# Mutating a minibinder against a lipocalin-like protein

A tryptophan lies among the hydrophobic strand residues of the binding site on this target, a lipocalin-like domain-containing protein from Emcibacteraceae. The 77-residue minibinder meets the site with two helices and the loop between them.

Target sequence: MAAREKLIGTWKLVSWEISYSPDGAVTCPFGQNPEGILIYSPDGYMSANISQADRSRFNSASVRKASEVEKCMAFESNFSYAGPFTIEGDHVVHRVDHSLNPMMVGTIQRRHMEFIDRSLVLSASETLGEKSRRHRLHWVKAEPNHD

Starting binder: GDERVIRQARALLDRAAEEAEFAAASGGSSSSSSFSSFYSFDFLRNFLRDLKKFLEEYGIKDPDFLEFLKRIEKRLQ

Computed backbone of the complex, before any changes:
């Protein structure tokens, strides 16, 4: 089955880990139980929405009355973007048309794909000087919505 | 509740401190667009200042969390 056909559908996030080189440290940006949905549509669009579990609610019913700290924590506990995608070998390439983070809009996000049974691992690396870090996001094919 | 605020703030502070230290060790390079922005030490200092005011205003006084905040402050010098 071609990679595009395997990608199409809905995926649920299992984990997000960052490994650092050369130190070897491993961290989890959104904790041990992050939540997220990743959708690849048949017509060539994707959407990803990732959050920390149990995000705090604002003390006010109105978002406009939330403190700067509350807004900052809300902004920093979600990672989301959407746009078209293409396949280049063992990589999926996302063009970011929309994002919670405006600095991501207009960027190209390349992710290495590893398909293992019902799992998909998407990864990418960032390099700063002599150090690097590798993001690994583990997704599983979503179960049909029931109960 | 207090537990969700503390958990979320702790997660952000741990992440921000680690990223600020990572960026500083690599010569203060600009943020990556791949998954997240890199945090600066200035962001961390400003957030800590505002967080302390928020905690006082809302009466959040968890001793373990306050001790954690002191440890984060030491990483800022």
């Amino acid at each position: 089955m071609a990679a595009r056909e395997k990608l199409i559908g809905t995926w649920k996030l299992v984990s997000w880990e960052i490994s650092y080189s050369p130190d070897g440290a491993v961290t989890c940006p959104f904790g041990q139980n992050p939540e997220g949905i990743l959708i690849y549509s048949p017509d060539g669009y994707m959407s990803a929405n990732i959050s920390q579990a149990d995000r705090s609610r604002f003390n006010s019913a109105s978002v406009r009355k939330a403190s700067e700290v509350e807004k900052c924590m809300a902004f920093e506990s979600n990672f989301s973007y959407a746009g078209p995608f293409t396949i280049e070998g063992d990589h999926v390439v996302h063009r970011v048309d929309h994002s919670l983070n405006p600095m991501m809009v207009g960027t190209i996000q390349r992710r290495h794909m590893e398909f293992i049974d019902r799992s998909l691992v998407l990864s990418a690396s960032e390099t700063l000087g002599e150090k690097s870090r590798r993001h690994r996001l583990h997704w599983v094919k979503a179960e049909p919505n029931h109960d | 509740g207090d537990e969700r605020v503390i958990r979320q703030a702790r997660a952000l502070l741990d992440r921000a401190a680690e990223e600020a230290e990572f960026a500083a060790a690599s010569g203060g390079s600009s943020s990556s667009s791949s998954f997240s922005s890199f945090y600066s030490f200035d962001f961390l200092r400003n957030f800590l200042r505002d967080l302390k005011k928020f905690l006082e205003e809302y009466g959040i006084k968890d001793p373990d969390f306050l001790e954690f905040l002191k440890r984060i402050e030491k990483r800022l010098q």

All structures and outcomes here are computed predictions, and none has been confirmed by experiment.

## Round 1: F35Y

Binder loop residue F35 rests against target W16, F79, R111, A124, H135 and L137. With tyrosine, computed binding holds about level. Y35 keeps W16, F79 and H135, so these aromatic contacts may suffice. The starting design remains the parent sequence.

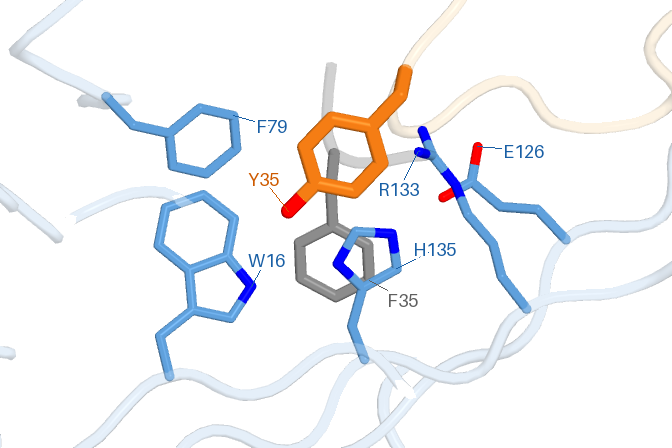
F35Y near target W16, F79 and H135, with the old side chain gray, the new one orange and target residues blue. In every panel, a dashed line is a polar contact in that particular model; the text goes by what most predictions agree on, which may be fewer bonds.

## Round 2: R7G+F54V

Binder R7, in helix 1, forms a salt bridge with target D54, while binder F54, in helix 2, covers target S67, V69 and E70. The modelled interface deteriorates, and both mutations are dropped. G7 only grazes target Q52, and V54 reaches just V69. The lost charge pair, the smaller hydrophobic surface or both could be responsible.

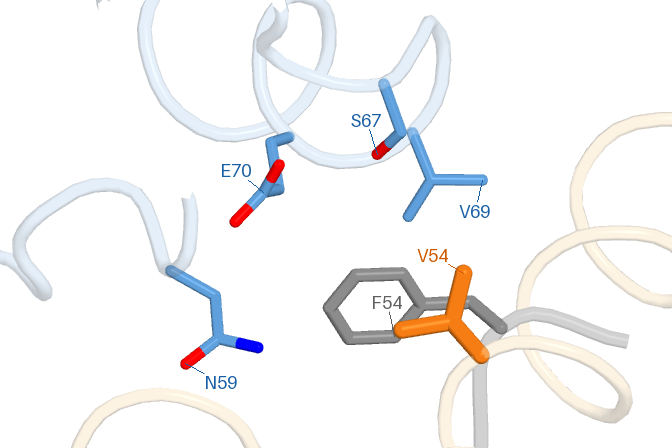
F54V beside target S67, V69 and E70.

## Round 3: S34H

Binder loop residue S34 hydrogen-bonds to target R111 through its backbone and side chain. Histidine leaves computed binding about the same and is not kept. H34 has no lasting target contact, which suggests that those bonds contribute little.

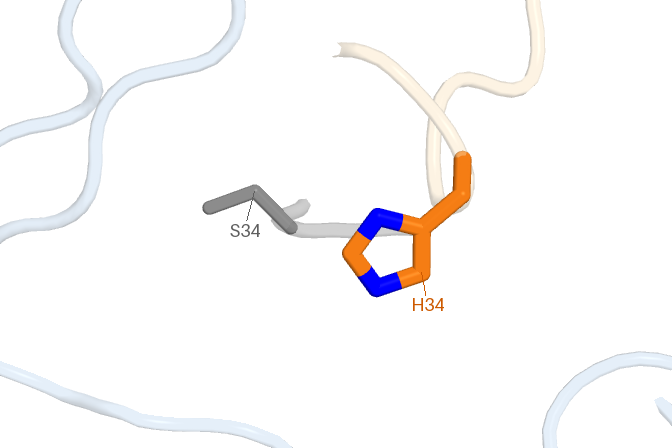
S34H, with no target residue near enough to draw.

## Round 4: S32D+F35Y

Binder S32 has no stable partner, and F35 occupies the patch around target W16. The modelled interface is about as good as before, and the parent sequence stays. D32 finds no partner either, while Y35 now merely brushes target Q109. The contacts do not explain why leaving the patch costs so little.

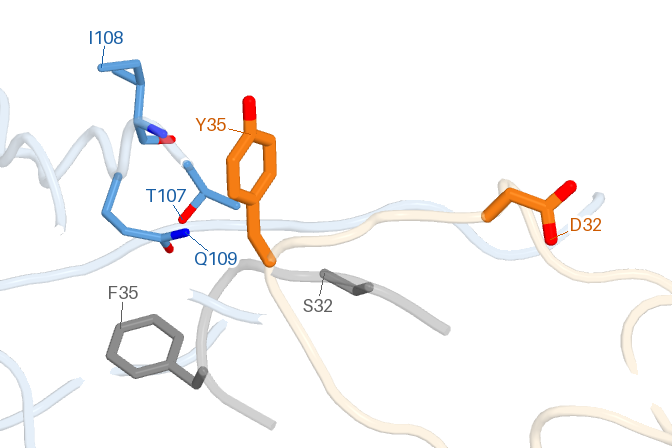
S32D+F35Y with target T107, I108 and Q109.

## Round 5: L12A+Y58F

Binder L12 leans on target E76, and binder Y58 on target N59. Computed binding goes down, so the pair is discarded. F58 still meets N59, but A12 hardly reaches E76, and binder F38 loses target L128 and R133. Lost leucine bulk is a plausible cause, though neither mutation is tested alone.

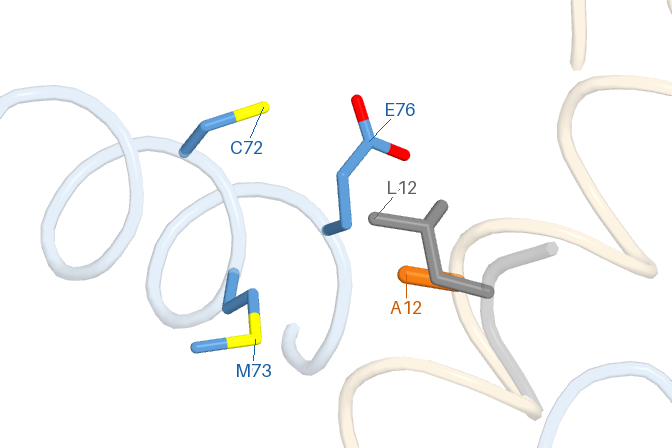
L12A near target C72, M73 and E76.

## Round 6: S36G

In the binder loop, S36 hydrogen-bonds to target R133. The modelled interface improves, and S36G enters the parent sequence. G36 gives up that bond and only skims target N101 and M104. Contacts offer no clear explanation, but glycine may allow a backbone shape that seats the loop better.

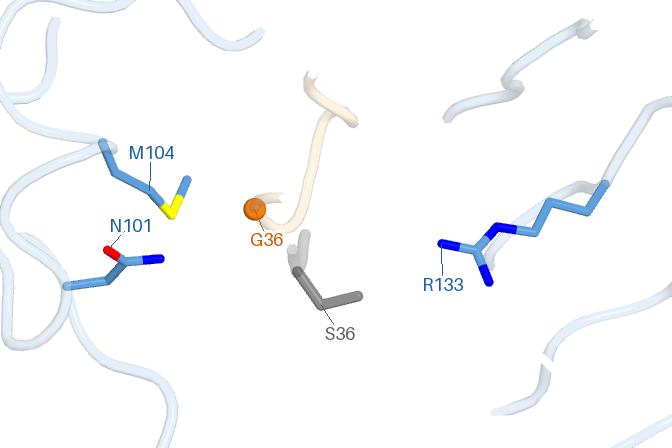
S36G with target N101, M104 and R133.

## Round 7: R4N

Binder R4 lies against target D54 and S56 and forms a salt bridge with the aspartate. Computed binding is essentially unchanged, and arginine stays. N4 preserves the packing without the charge, so this salt bridge appears dispensable.

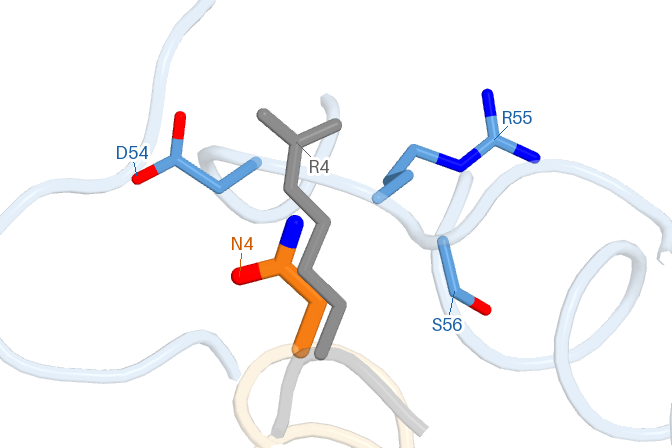
R4N beside target D54, R55 and S56.

## Round 8: Q8F

Binder Q8 hydrogen-bonds to the target backbone at S56 and M73 and to the side chains of S56 and S77. Phenylalanine is expected to hurt and is rejected. F8 lies along the target loop from Q52 to S56. Its ring cannot replace the amide's hydrogen bonds, which probably outweigh the new packing.

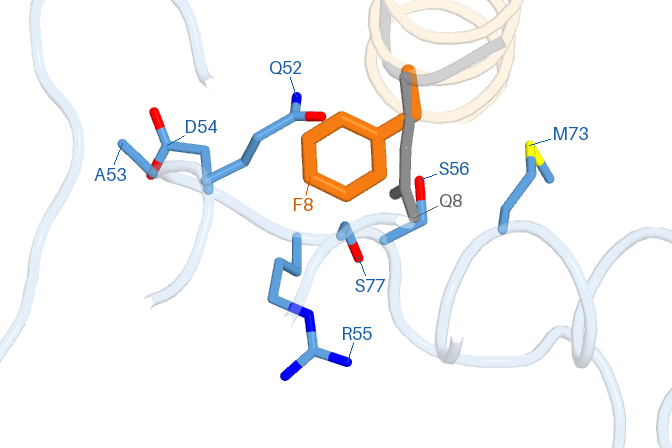
Q8F among target Q52 to S56, M73 and S77.

## Round 9: S33G

In the current parent sequence, S33 hydrogen-bonds to target E126. Glycine makes no real difference to computed binding and is not adopted. G33 is in only faint contact with target Q109 and E126, but binder S34 now rests on E126, perhaps compensating.

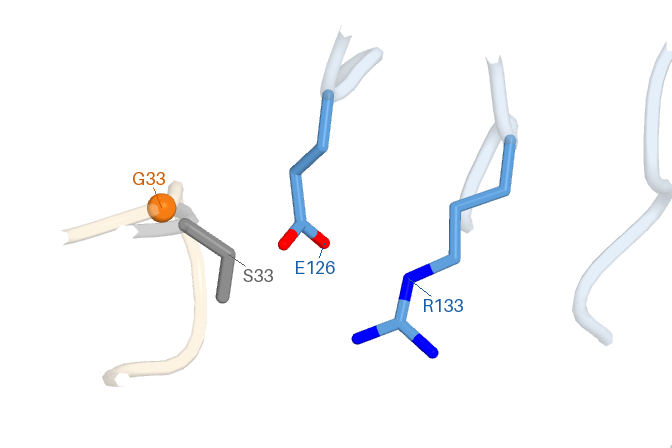
S33G near target E126 and R133.

## Round 10: E18N+F54Y

Binder E18 touches target Y20 and T27, and binder F54 sits over target S67, V69 and E70. Computed binding goes up, and both mutations join the parent sequence. N18 scarcely reaches T27, whereas Y54 retains the ring's packing and adds hydrogen bonds to target N59 and E70. The hydroxyl is the likelier source of the gain, but its effect is not separated from that of E18N.

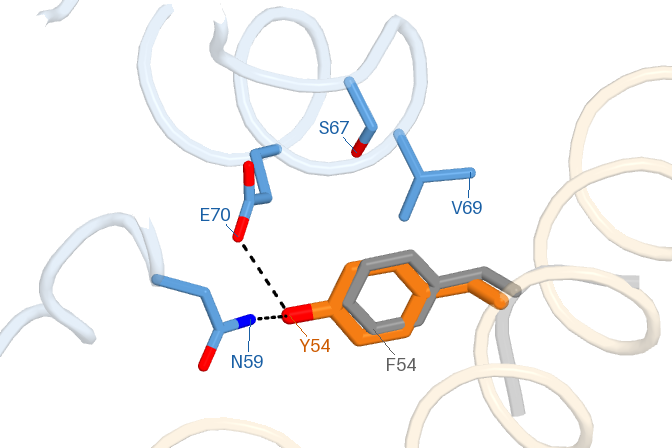
F54Y with target N59, S67, V69 and E70.

## Round 11: F22M

In binder helix 1, F22 nestles against target Y20, L128, K131 and S132. The modelled interface fares about the same with methionine, so F22 remains. M22 keeps only Y20, hinting that a flexible hydrophobic side chain is enough here.

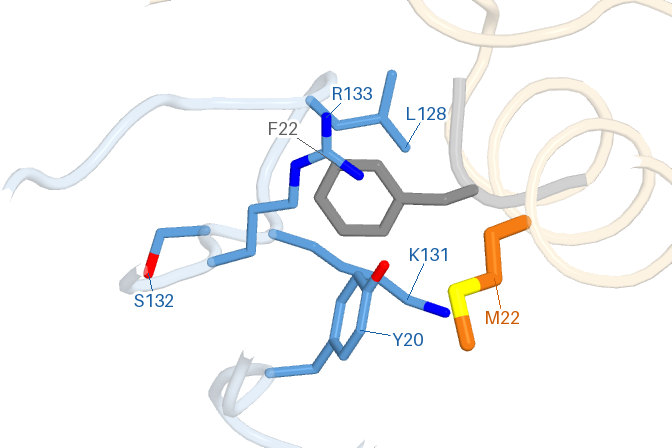
F22M near target Y20, L128, K131 and S132.

## Round 12: E19P

Binder E19 pairs its charge with target R133. Computed binding goes down, and the mutation is set aside. The P19 backbone hydrogen-bonds to target K131, binder E21 takes over the salt bridge, and binder F22 loses target Y20, L128 and K131. Proline lacks the backbone NH that a helix needs, so it probably distorts this stretch.

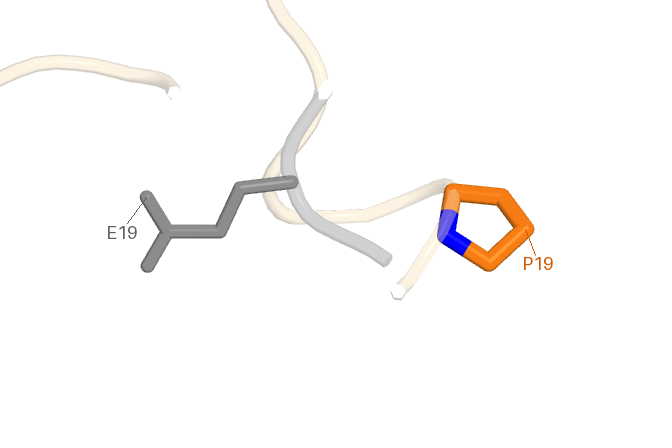
E19P, with no target residue within drawing range.

## Round 13: F38S

From the binder loop, F38 presses against target L128 and R133. With serine the modelled interface deteriorates, and phenylalanine is retained. S38 makes no sustained target contact, presumably because it is too short and polar to cover the leucine and the arginine's aliphatic stem.

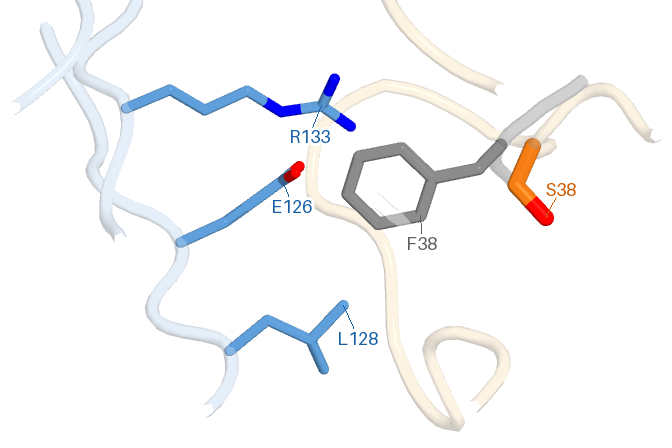
F38S beside target E126, L128 and R133.

## Round 14: R15K

Binder R15 hydrogen-bonds to the target backbone at P29 and E76 and lies against P29 and F30. Lysine is expected to be roughly neutral and is not carried forward. K15 holds on to P29 alone, through both bonding and packing, so a long cationic donor may be sufficient.

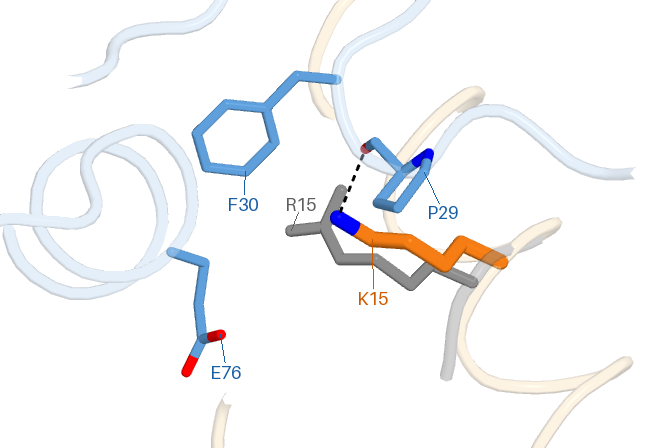
R15K with target P29, F30 and E76.

## Round 15: A11N

Binder A11, in helix 1, makes only glancing contact with target Q52. Asparagine is expected to help and becomes part of the parent sequence. N11 settles against Q52 and hydrogen-bonds to the backbone of target P29, while binder R7 gains a bond to the backbone of target D54. The amide seems to bridge a polar gap that alanine cannot span.

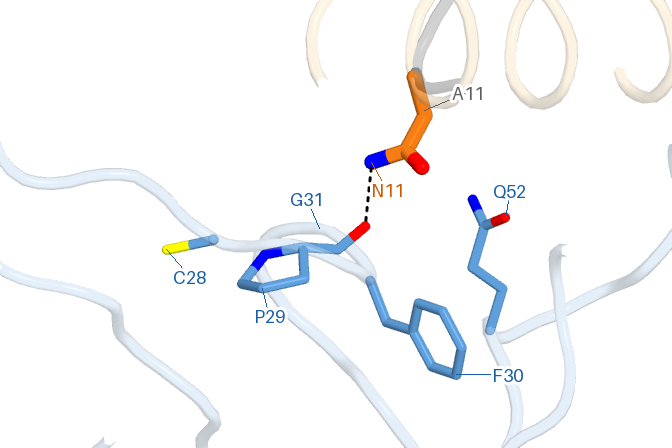
A11N near target P29, F30 and Q52.

## Round 16: V5N

Binder V5 lightly touches target S56 and M73. Computed binding goes down, leaving the parent sequence as it is. N5 hydrogen-bonds to S56, but binder R7 loses its bond to the target D54 backbone and binder N11 loses its packing with target Q52. The new bond may shift the helix at its neighbours' expense.

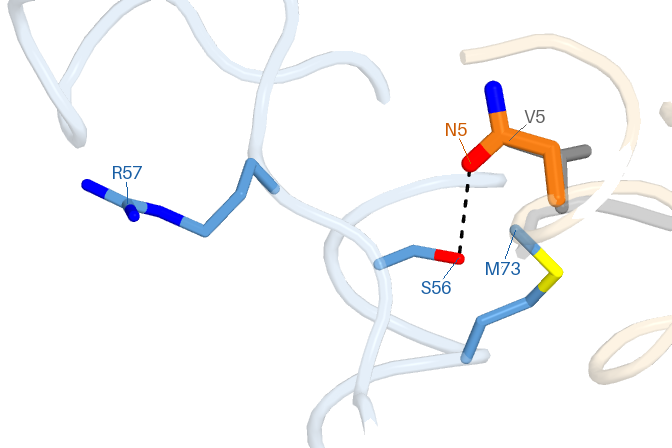
V5N beside target S56, R57 and M73.

## The final design

The best design carries A11N+E18N+S36G+F54Y. Its computed binding is far better than that of the start, and its interface is predicted with confidence.

Final binder: GDERVIRQARNLLDRAANEAEFAAASGGSSSSSSFGSFYSFDFLRNFLRDLKKYLEEYGIKDPDFLEFLKRIEKRLQ

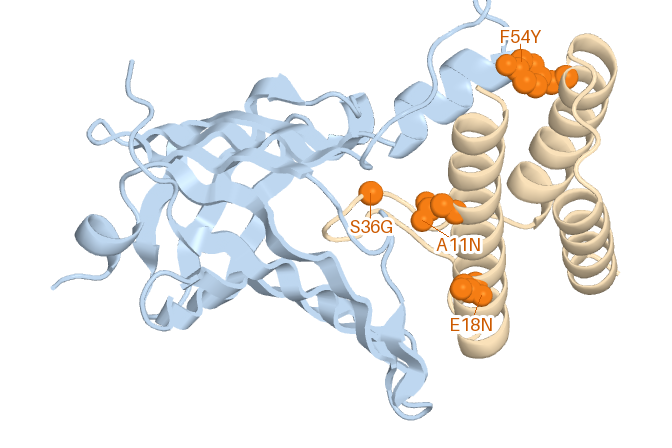
The final complex, with the target pale blue, the binder pale orange and the mutated side chains as orange spheres.

## What this target wants from a binder

Along binder helix 1, the predictions favor polar side chains that reach the target backbone: glutamine at 8 for S56 and M73, asparagine at 11 for P29, and arginine or lysine at 15, also for P29. Arginine at 7 and leucine at 12 look worth keeping, although each is changed only as part of a pair.

In the binder loop, they favor glycine at 36 and a large hydrophobic side chain at 38, facing target L128 and R133. In helix 2, paired mutations point to an aromatic ring at 54 over target V69 and E70, preferably tyrosine. Binder positions 4, 22 and 32 to 35 tolerate the substitutions tried, even where contacts are lost.

The changes to avoid, by these predictions, are proline at binder position 19, phenylalanine in place of the amide at 8, serine at 38, and asparagine at 5, whose extra hydrogen bond comes with losses nearby.